Substitutions in a nanobody designed against rotifer cytochrome b5

The target was cytochrome b5, a small heme-binding electron carrier, from a bdelloid rotifer. The site was a largely hydrophobic pocket formed mostly by helices and edged by polar loops.

Target sequence, possibly a single domain: MFILEAAPNDIKLMTMAEVQQLAKQPDKCVIVINNRVYDVTKFTDEHPGGEEVLKEQNGRDASNTFEDVGHSSDAREQMKAYEIAQLRTYIY

Starting nanobody: QVQLQESGGGLVQPGGSLRLSCAASGSSFSLYTMGWYRQAPGKQRELVAAISSGGRTDYADSVKGRFTISRDNAKNTVYLQMNSLKPEDTAVYYCTADRPFLLEKYWGQGTQVTVSS

Predicted complex (target, then binder):
Amino acid sequence: MFILEAAPNDIKLMTMAEVQQLAKQPDKCVIVINNRVYDVTKFTDEHPGGEEVLKEQNGRDASNTFEDVGHSSDAREQMKAYEIAQLRTYIY
Amino acid sequence: QVQLQESGGGLVQPGGSLRLSCAASGSSFSLYTMGWYRQAPGKQRELVAAISSGGRTDYADSVKGRFTISRDNAKNTVYLQMNSLKPEDTAVYYCTADRPFLLEKYWGQGTQVTVSS
């Protein structure tokens, strides 16, 4: 049995409720993928195309839809710049 | 939101060459990982080649040394140079595009390549 621990002080943690509250702010787009929270507002401003589908996921967990695409390692690496927190989770 | 249009397919004899092109509409092409898949009748689609935003390439073992993927970011275009073509290369070739946070994969309509005497 693994004990749940808080993340180290260099990792911000959020609940899904907090994500949903952040997503309500004007001009915010915040999504969850694989227990990581991404603020993609700046990304959608800088890279038009497909933002409507992404905005439909604002405040939501888009993990299954994201994984169905079959993203490259290059795309996954570029996403790290937009991570703002992790969802609360267990640490082994 | 991104439209992909393949061209350059056709009928070619074994040992011949073809060059496929895929023109992409939309902005930010330089962010994309571009790829070519192929599908022969009755088979699953398989990856043929991919090129990252930074120009790193990857190939299926069956095409290494014969096929070359390249990109021209100024023209929003990816190419597949296919040399030493074999009958088993016969398939519909599809262009694909991937980028950060994409929630649906972009596919072209396909171009037929037939390698036959």
């Amino acid at each position: 049995m693994f004990i749940l621990e808080a993340a180290p002080n260099d990792i911000k943690l959020m609940t899904m409720a907090e994500v949903q509250q952040l997503a309500k702010q004007p001009d915010k787009c915040v999504i969850v993928i694989n227990n990581r929270v991404y603020d993609v507002t700046k990304f959608t401003d800088e890279h038009p195309g497909g933002e409507e589908v992404l905005k439909e996921q604002n405040g939501r967990d888009a993990s299954n839809t994201f994984e169905d695409v079959g993203h490259s390692s290059d795309a996954r690496e570029q996403m790290k710049a937009y991570e703002i927190a992790q969802l609360r989770t267990y640490i082994y | 939101q991104v439209q992909l249009q393949e061209s350059g397919g056709g009928l070619v004899q074994p040992g011949g060459s073809l060059r496929l092109s895929c023109a992409a509409s939309g902005s930010s092409f330089s962010l994309y990982t571009m790829g070519w898949y192929r599908q022969a009748p009755g088979k699953q689609r398989e990856l043929v080649a991919a090129i990252s935003s930074g120009g790193r390439t990857d190939y299926a073992d069956s095409v290494k040394g014969r096929f070359t993927i390249s990109r021209d970011n100024a023209k929003n275009t990816v190419y597949l140079q296919m040399n030493s073509l074999k009958p088993e290369d016969t398939a519909v070739y599809y262009c694909t595009a991937d980028r950060p946070f994409l929630l649906e994969k972009y596919w072209g309509q396909g171009t037929q390549v037939t390698v036959s005497s």

Numbering runs sequentially along each chain and follows no antibody scheme. All structures and binding outcomes here were predicted, with no experiment behind them. Each trial was compared with the template, meaning the best design up to that point. Substitutions always refer to the binder.

In trial 1, S53L rendered the binder less potent in the prediction. This CDR2 serine had hydrogen bonded to target D74 and Q78, whereas leucine only grazed them, and binder S52 also lost its contact with D74. Leucine has no hydroxyl to offer these polar partners, which may explain the loss.

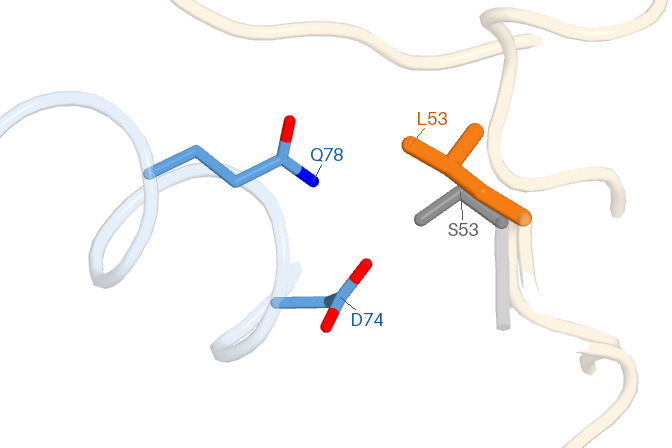
S53L beside target D74 and Q78, with the old side chain gray, the new one orange and target residues blue. Here and below, any dashes link polar atoms that lie close in one sampled model; the text goes by what most predictions agree on, which may be fewer bonds.

Trial 2, L103A, was predicted to impair binding severely. The CDR3 leucine had nestled against target V53, L54, Q57, T65 and F66, and the alanine variant could not be placed reliably. A methyl group presumably left too much of that mostly nonpolar surface uncovered.

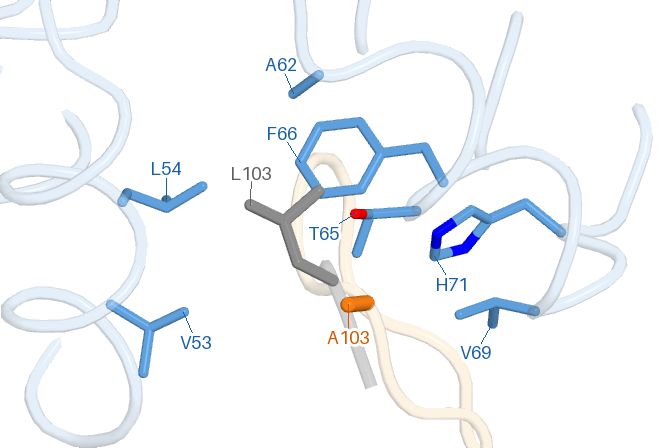
L103A with target V53, L54, T65 and F66.

For trial 3, S52G, the computed verdict was a loss. The CDR2 serine had rested against target D74, and with glycine the binding position became uncertain. Glycine may have removed useful contact or made the loop too flexible.

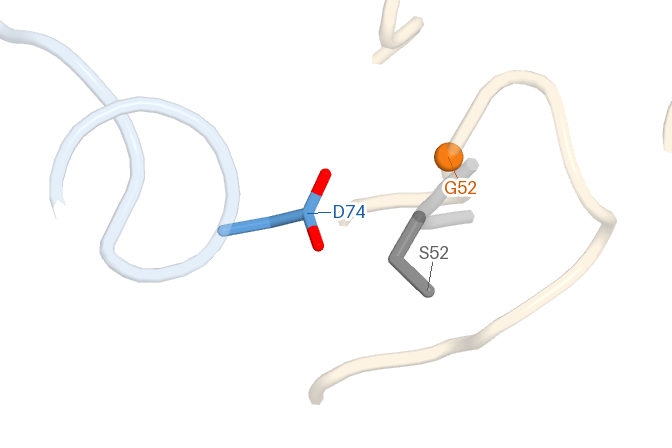
S52G next to target D74.

In trial 4, S27K+P100V made the binder far less potent by prediction. S27 in CDR1 had only brushed target P48, while P100 in CDR3 had lain against target F43, A75 and Q78. No dependable complex emerged. Losing proline's compact, rigid ring is a plausible cause, but the lysine was never tested separately.

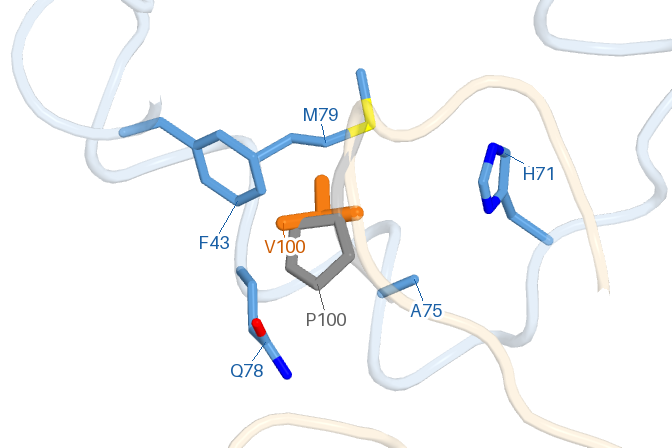
P100V among target F43, A75, Q78 and M79.

Trial 5, S28L+F101Y, greatly weakened the predicted binding. S28 in CDR1 had hydrogen bonded to target H47, and F101 in CDR3 had sat in a pocket of target I33, Y38, V40, F43, L54, M79 and Y82. The variant found no convincing placement. Leucine cannot make the serine's bond, and tyrosine would bring a hydroxyl into greasy surroundings, so either could have been responsible.

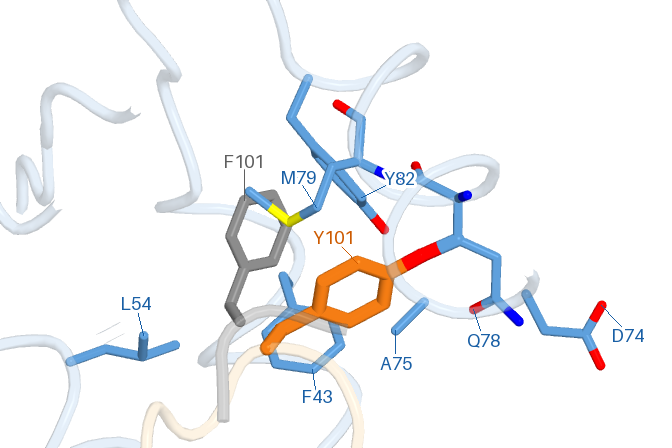
F101Y with target F43, L54, M79 and Y82.

Trial 6 tested S28K+S53N, and the predicted result was a large loss. The serines had hydrogen bonded to target H47 and to target D74 and Q78, respectively, and the new complex was too uncertain to interpret. Both replacements are polar but longer, so perhaps at least one position needed serine's short reach.

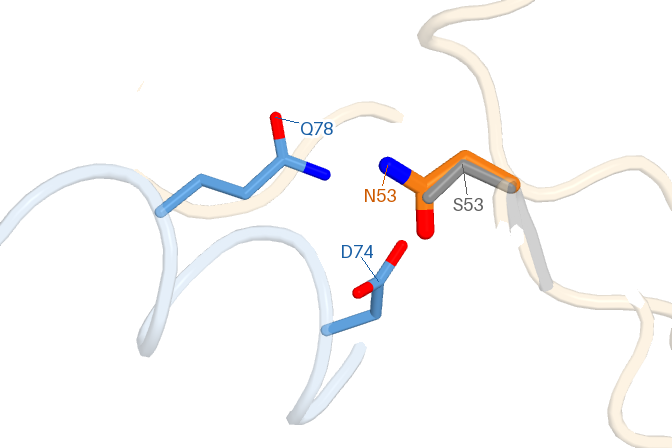
S53N near target D74 and Q78, with the variant laid onto the earlier design's pose.

In trial 7, Y106L rendered the modelled binder more potent. The tyrosine, at the end of CDR3, had just skimmed target G50, and leucine made no consistent target contact. The contacts did not explain the gain, though an effect on loop shape is possible. Y106L joined the template.

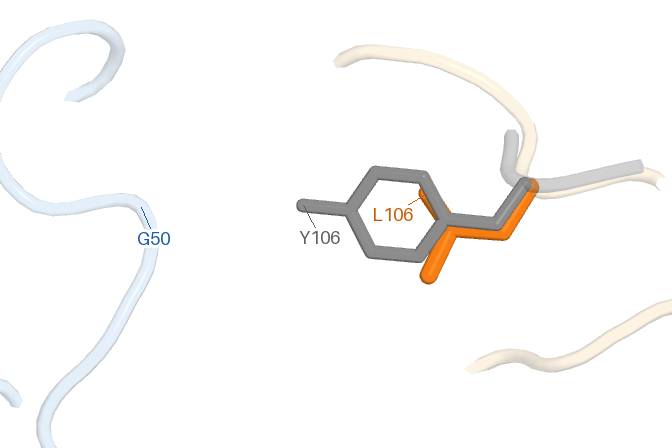
Y106L near target G50.

Trial 8, E104Y, was computed to damage binding badly. The CDR3 glutamate had made only glancing contact with the target around V69, yet with tyrosine the binder could not be positioned reliably. That faint contact explained little. A bulky ring may have crowded the target or disturbed the neighboring binder L103.

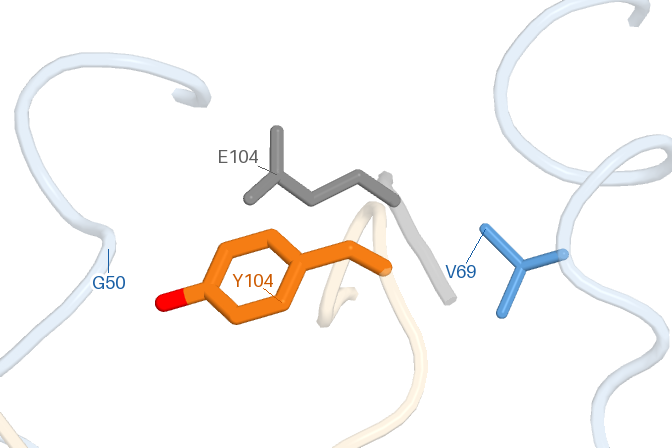
E104Y with target G50 and V69.

For trial 9, L31S+F101I, the computed verdict was a heavy loss. L31 in CDR1 had leaned on target F43 and H47, and binder F101 had occupied the hydrophobic pocket. No trustworthy arrangement remained. Both substitutions removed nonpolar bulk, and their effects could not be separated.

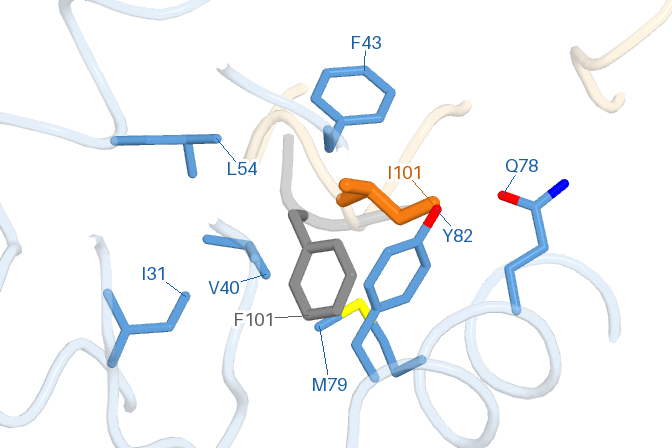
F101I with target V40, F43, L54, M79 and Y82.

In trial 10, L31H+P100Y left the binder far less potent in the prediction. Both original residues had touched target F43, and the variant had no well-defined binding position. Larger aromatic side chains may have overfilled this area, although neither was tried alone.

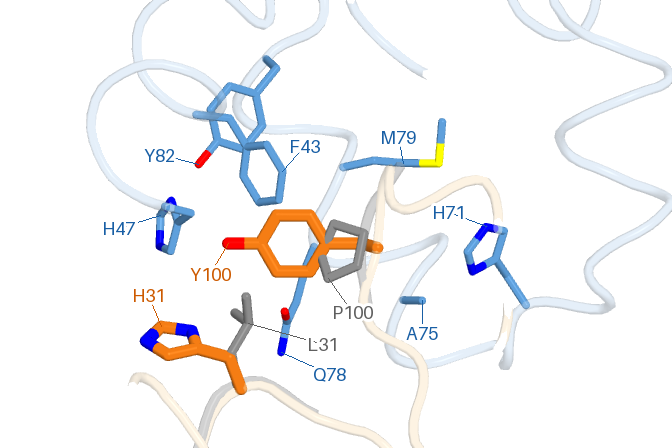
L31H+P100Y around target F43, H47, A75 and Q78.

Trial 11, L31I, was predicted to improve binding. Isoleucine kept leucine's contacts with target F43 and H47, and the residue gained a backbone hydrogen bond to target Q78. Branching closer to the main chain may have positioned CDR1 for that bond while preserving the nonpolar contact. The template now carried L31I+Y106L.

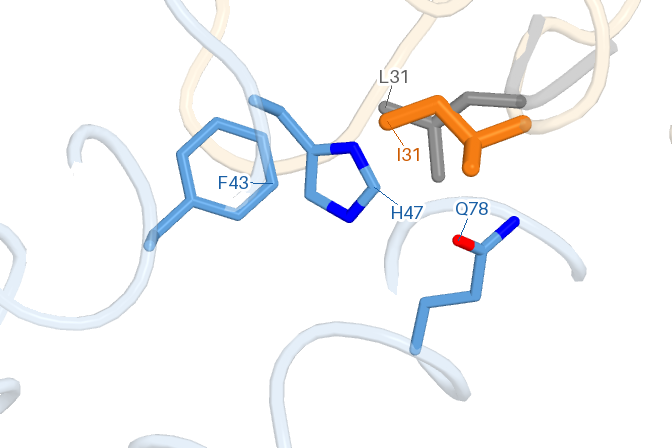
L31I with target F43, H47 and Q78.

Trial 12 tested F101L, and the predicted result was a large loss. Phenylalanine had reached across the pocket from target I33 and Y38 to M79 and Y82, whereas the leucine variant yielded no credible complex. This substitution came alone, so it suggested that hydrophobicity was insufficient and that the ring's size and flat shape mattered.

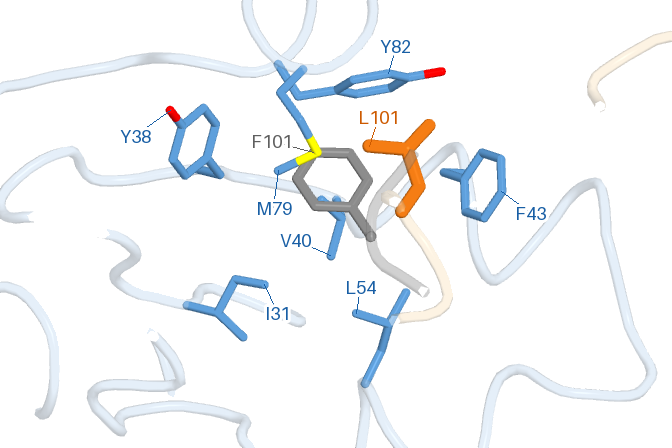
F101L among target Y38, V40, F43, L54, M79 and Y82.

In trial 13, I31Y+S53A rendered the modelled binder much less potent. Tyrosine still met target H47 but lost isoleucine's contact with target F43 and its backbone bond to Q78. Alanine only brushed target D74, where serine had hydrogen bonded. Binder S27 also lost a hydrogen bond to the target P48 backbone, and binder S28 lost its hold on H47. CDR1 and CDR2 both appeared to loosen, but the blame could not be apportioned.

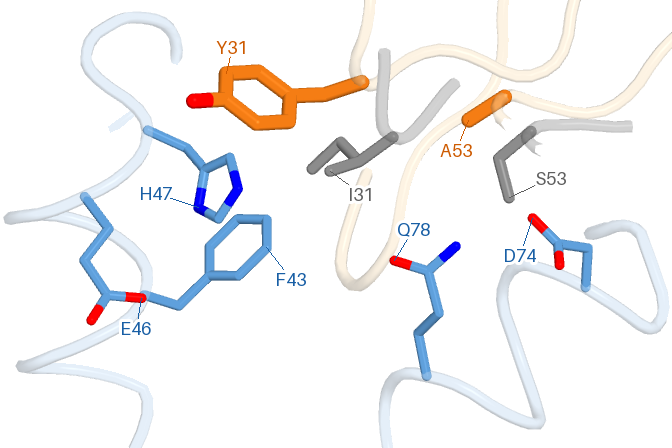
I31Y+S53A with target F43, H47, D74 and Q78.

Trial 14, L102G, impaired the predicted binding. The backbone hydrogen bond from this CDR3 position to target H71 survived, and binder R99 even gained one to the target H47 backbone. The contacts therefore did not account for the loss. Glycine may have loosened the turn between binder F101 and L103.

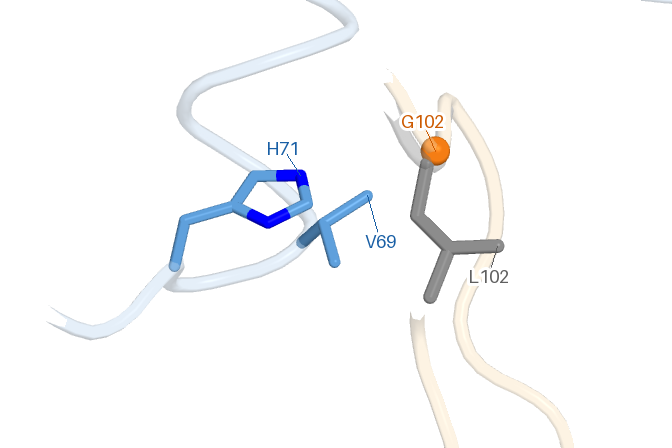
L102G beside target V69 and H71.

For trial 15, S52E+E104S, the computed verdict was a gain. E52 lay against target D74 as serine had, despite bringing negative charges close together. S104 faintly touched target V69, where glutamate had grazed both V53 and V69, and binder P100 added contact with target M79. CDR3 may have settled more snugly, but neither substitution could be credited alone, and the charge pairing would normally be unfavorable. Both entered the template.

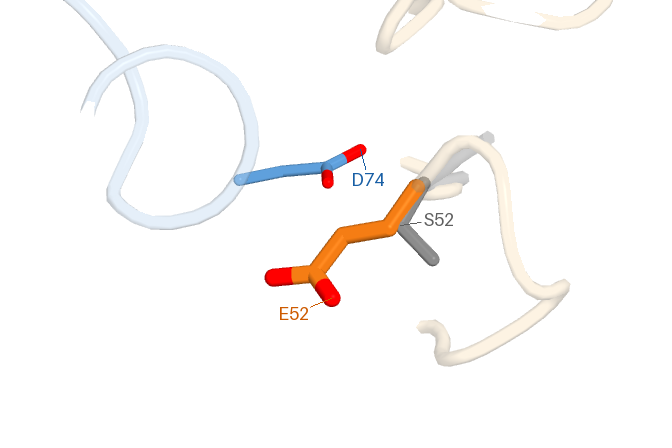
S52E next to target D74.

In trial 16, T33A+S53L made the binder far less potent by prediction. T33 in CDR1 had hydrogen bonded to target S72 and D74, while alanine merely skimmed S72. L53 rested on D74 and kept the backbone bond but lost the side-chain one. Binder P100 also lost contact with target M79. A new salt bridge from binder R56 to D74 and a contact between binder Q1 and target G49 did not compensate. Removing both hydroxyls plausibly undermined this polar patch, although T33A was never isolated.

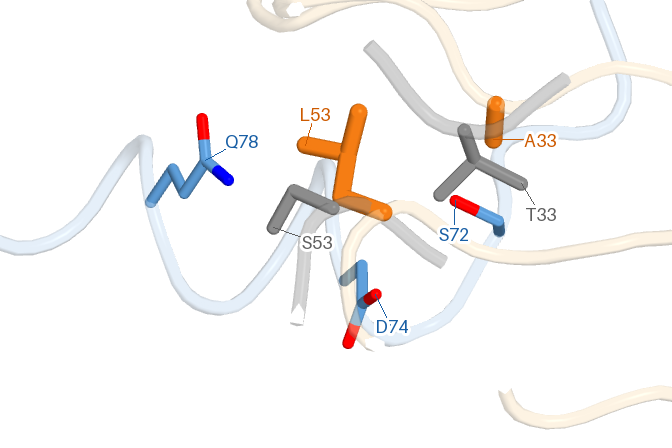
T33A+S53L with target S72, D74 and Q78.

The best design overall came from trial 15 and carried L31I+S52E+E104S+Y106L. Its modelled interface was well defined, and it was predicted to bind far better than the starting nanobody.

Final sequence: QVQLQESGGGLVQPGGSLRLSCAASGSSFSIYTMGWYRQAPGKQRELVAAIESGGRTDYADSVKGRFTISRDNAKNTVYLQMNSLKPEDTAVYYCTADRPFLLSKLWGQGTQVTVSS

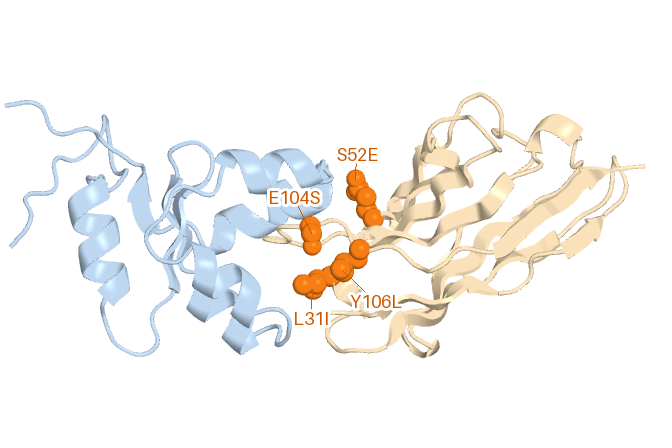
The final complex, with the target pale blue, the binder pale orange and side chains that differ from the start as orange spheres.

Overall, the predictions favored a hydrophobic CDR3 core, with binder F101 filling the pocket around target F43, L54 and M79, and binder L103 covering target V53, L54 and F66. Smaller side chains at either position fared very poorly. Binder P100 sat alongside, though it was only ever replaced together with another residue. At binder position 31, isoleucine was preferred to leucine against target F43 and H47.

Around that core, the favored designs kept short hydrogen-bonding side chains: binder S28 facing target H47, and binder T33 and S53 facing the target S72 and D74 patch, with the most direct evidence for S53. Binder D98, bonded to target H71 and S72, went untested. The gains at binder positions 52, 104 and 106 lacked a clear contact explanation. On these predictions, the things to avoid were shrinking the hydrophobic anchors, stripping hydroxyls near target D74, placing glycine at binder 52 or 102, and putting tyrosine at binder 104.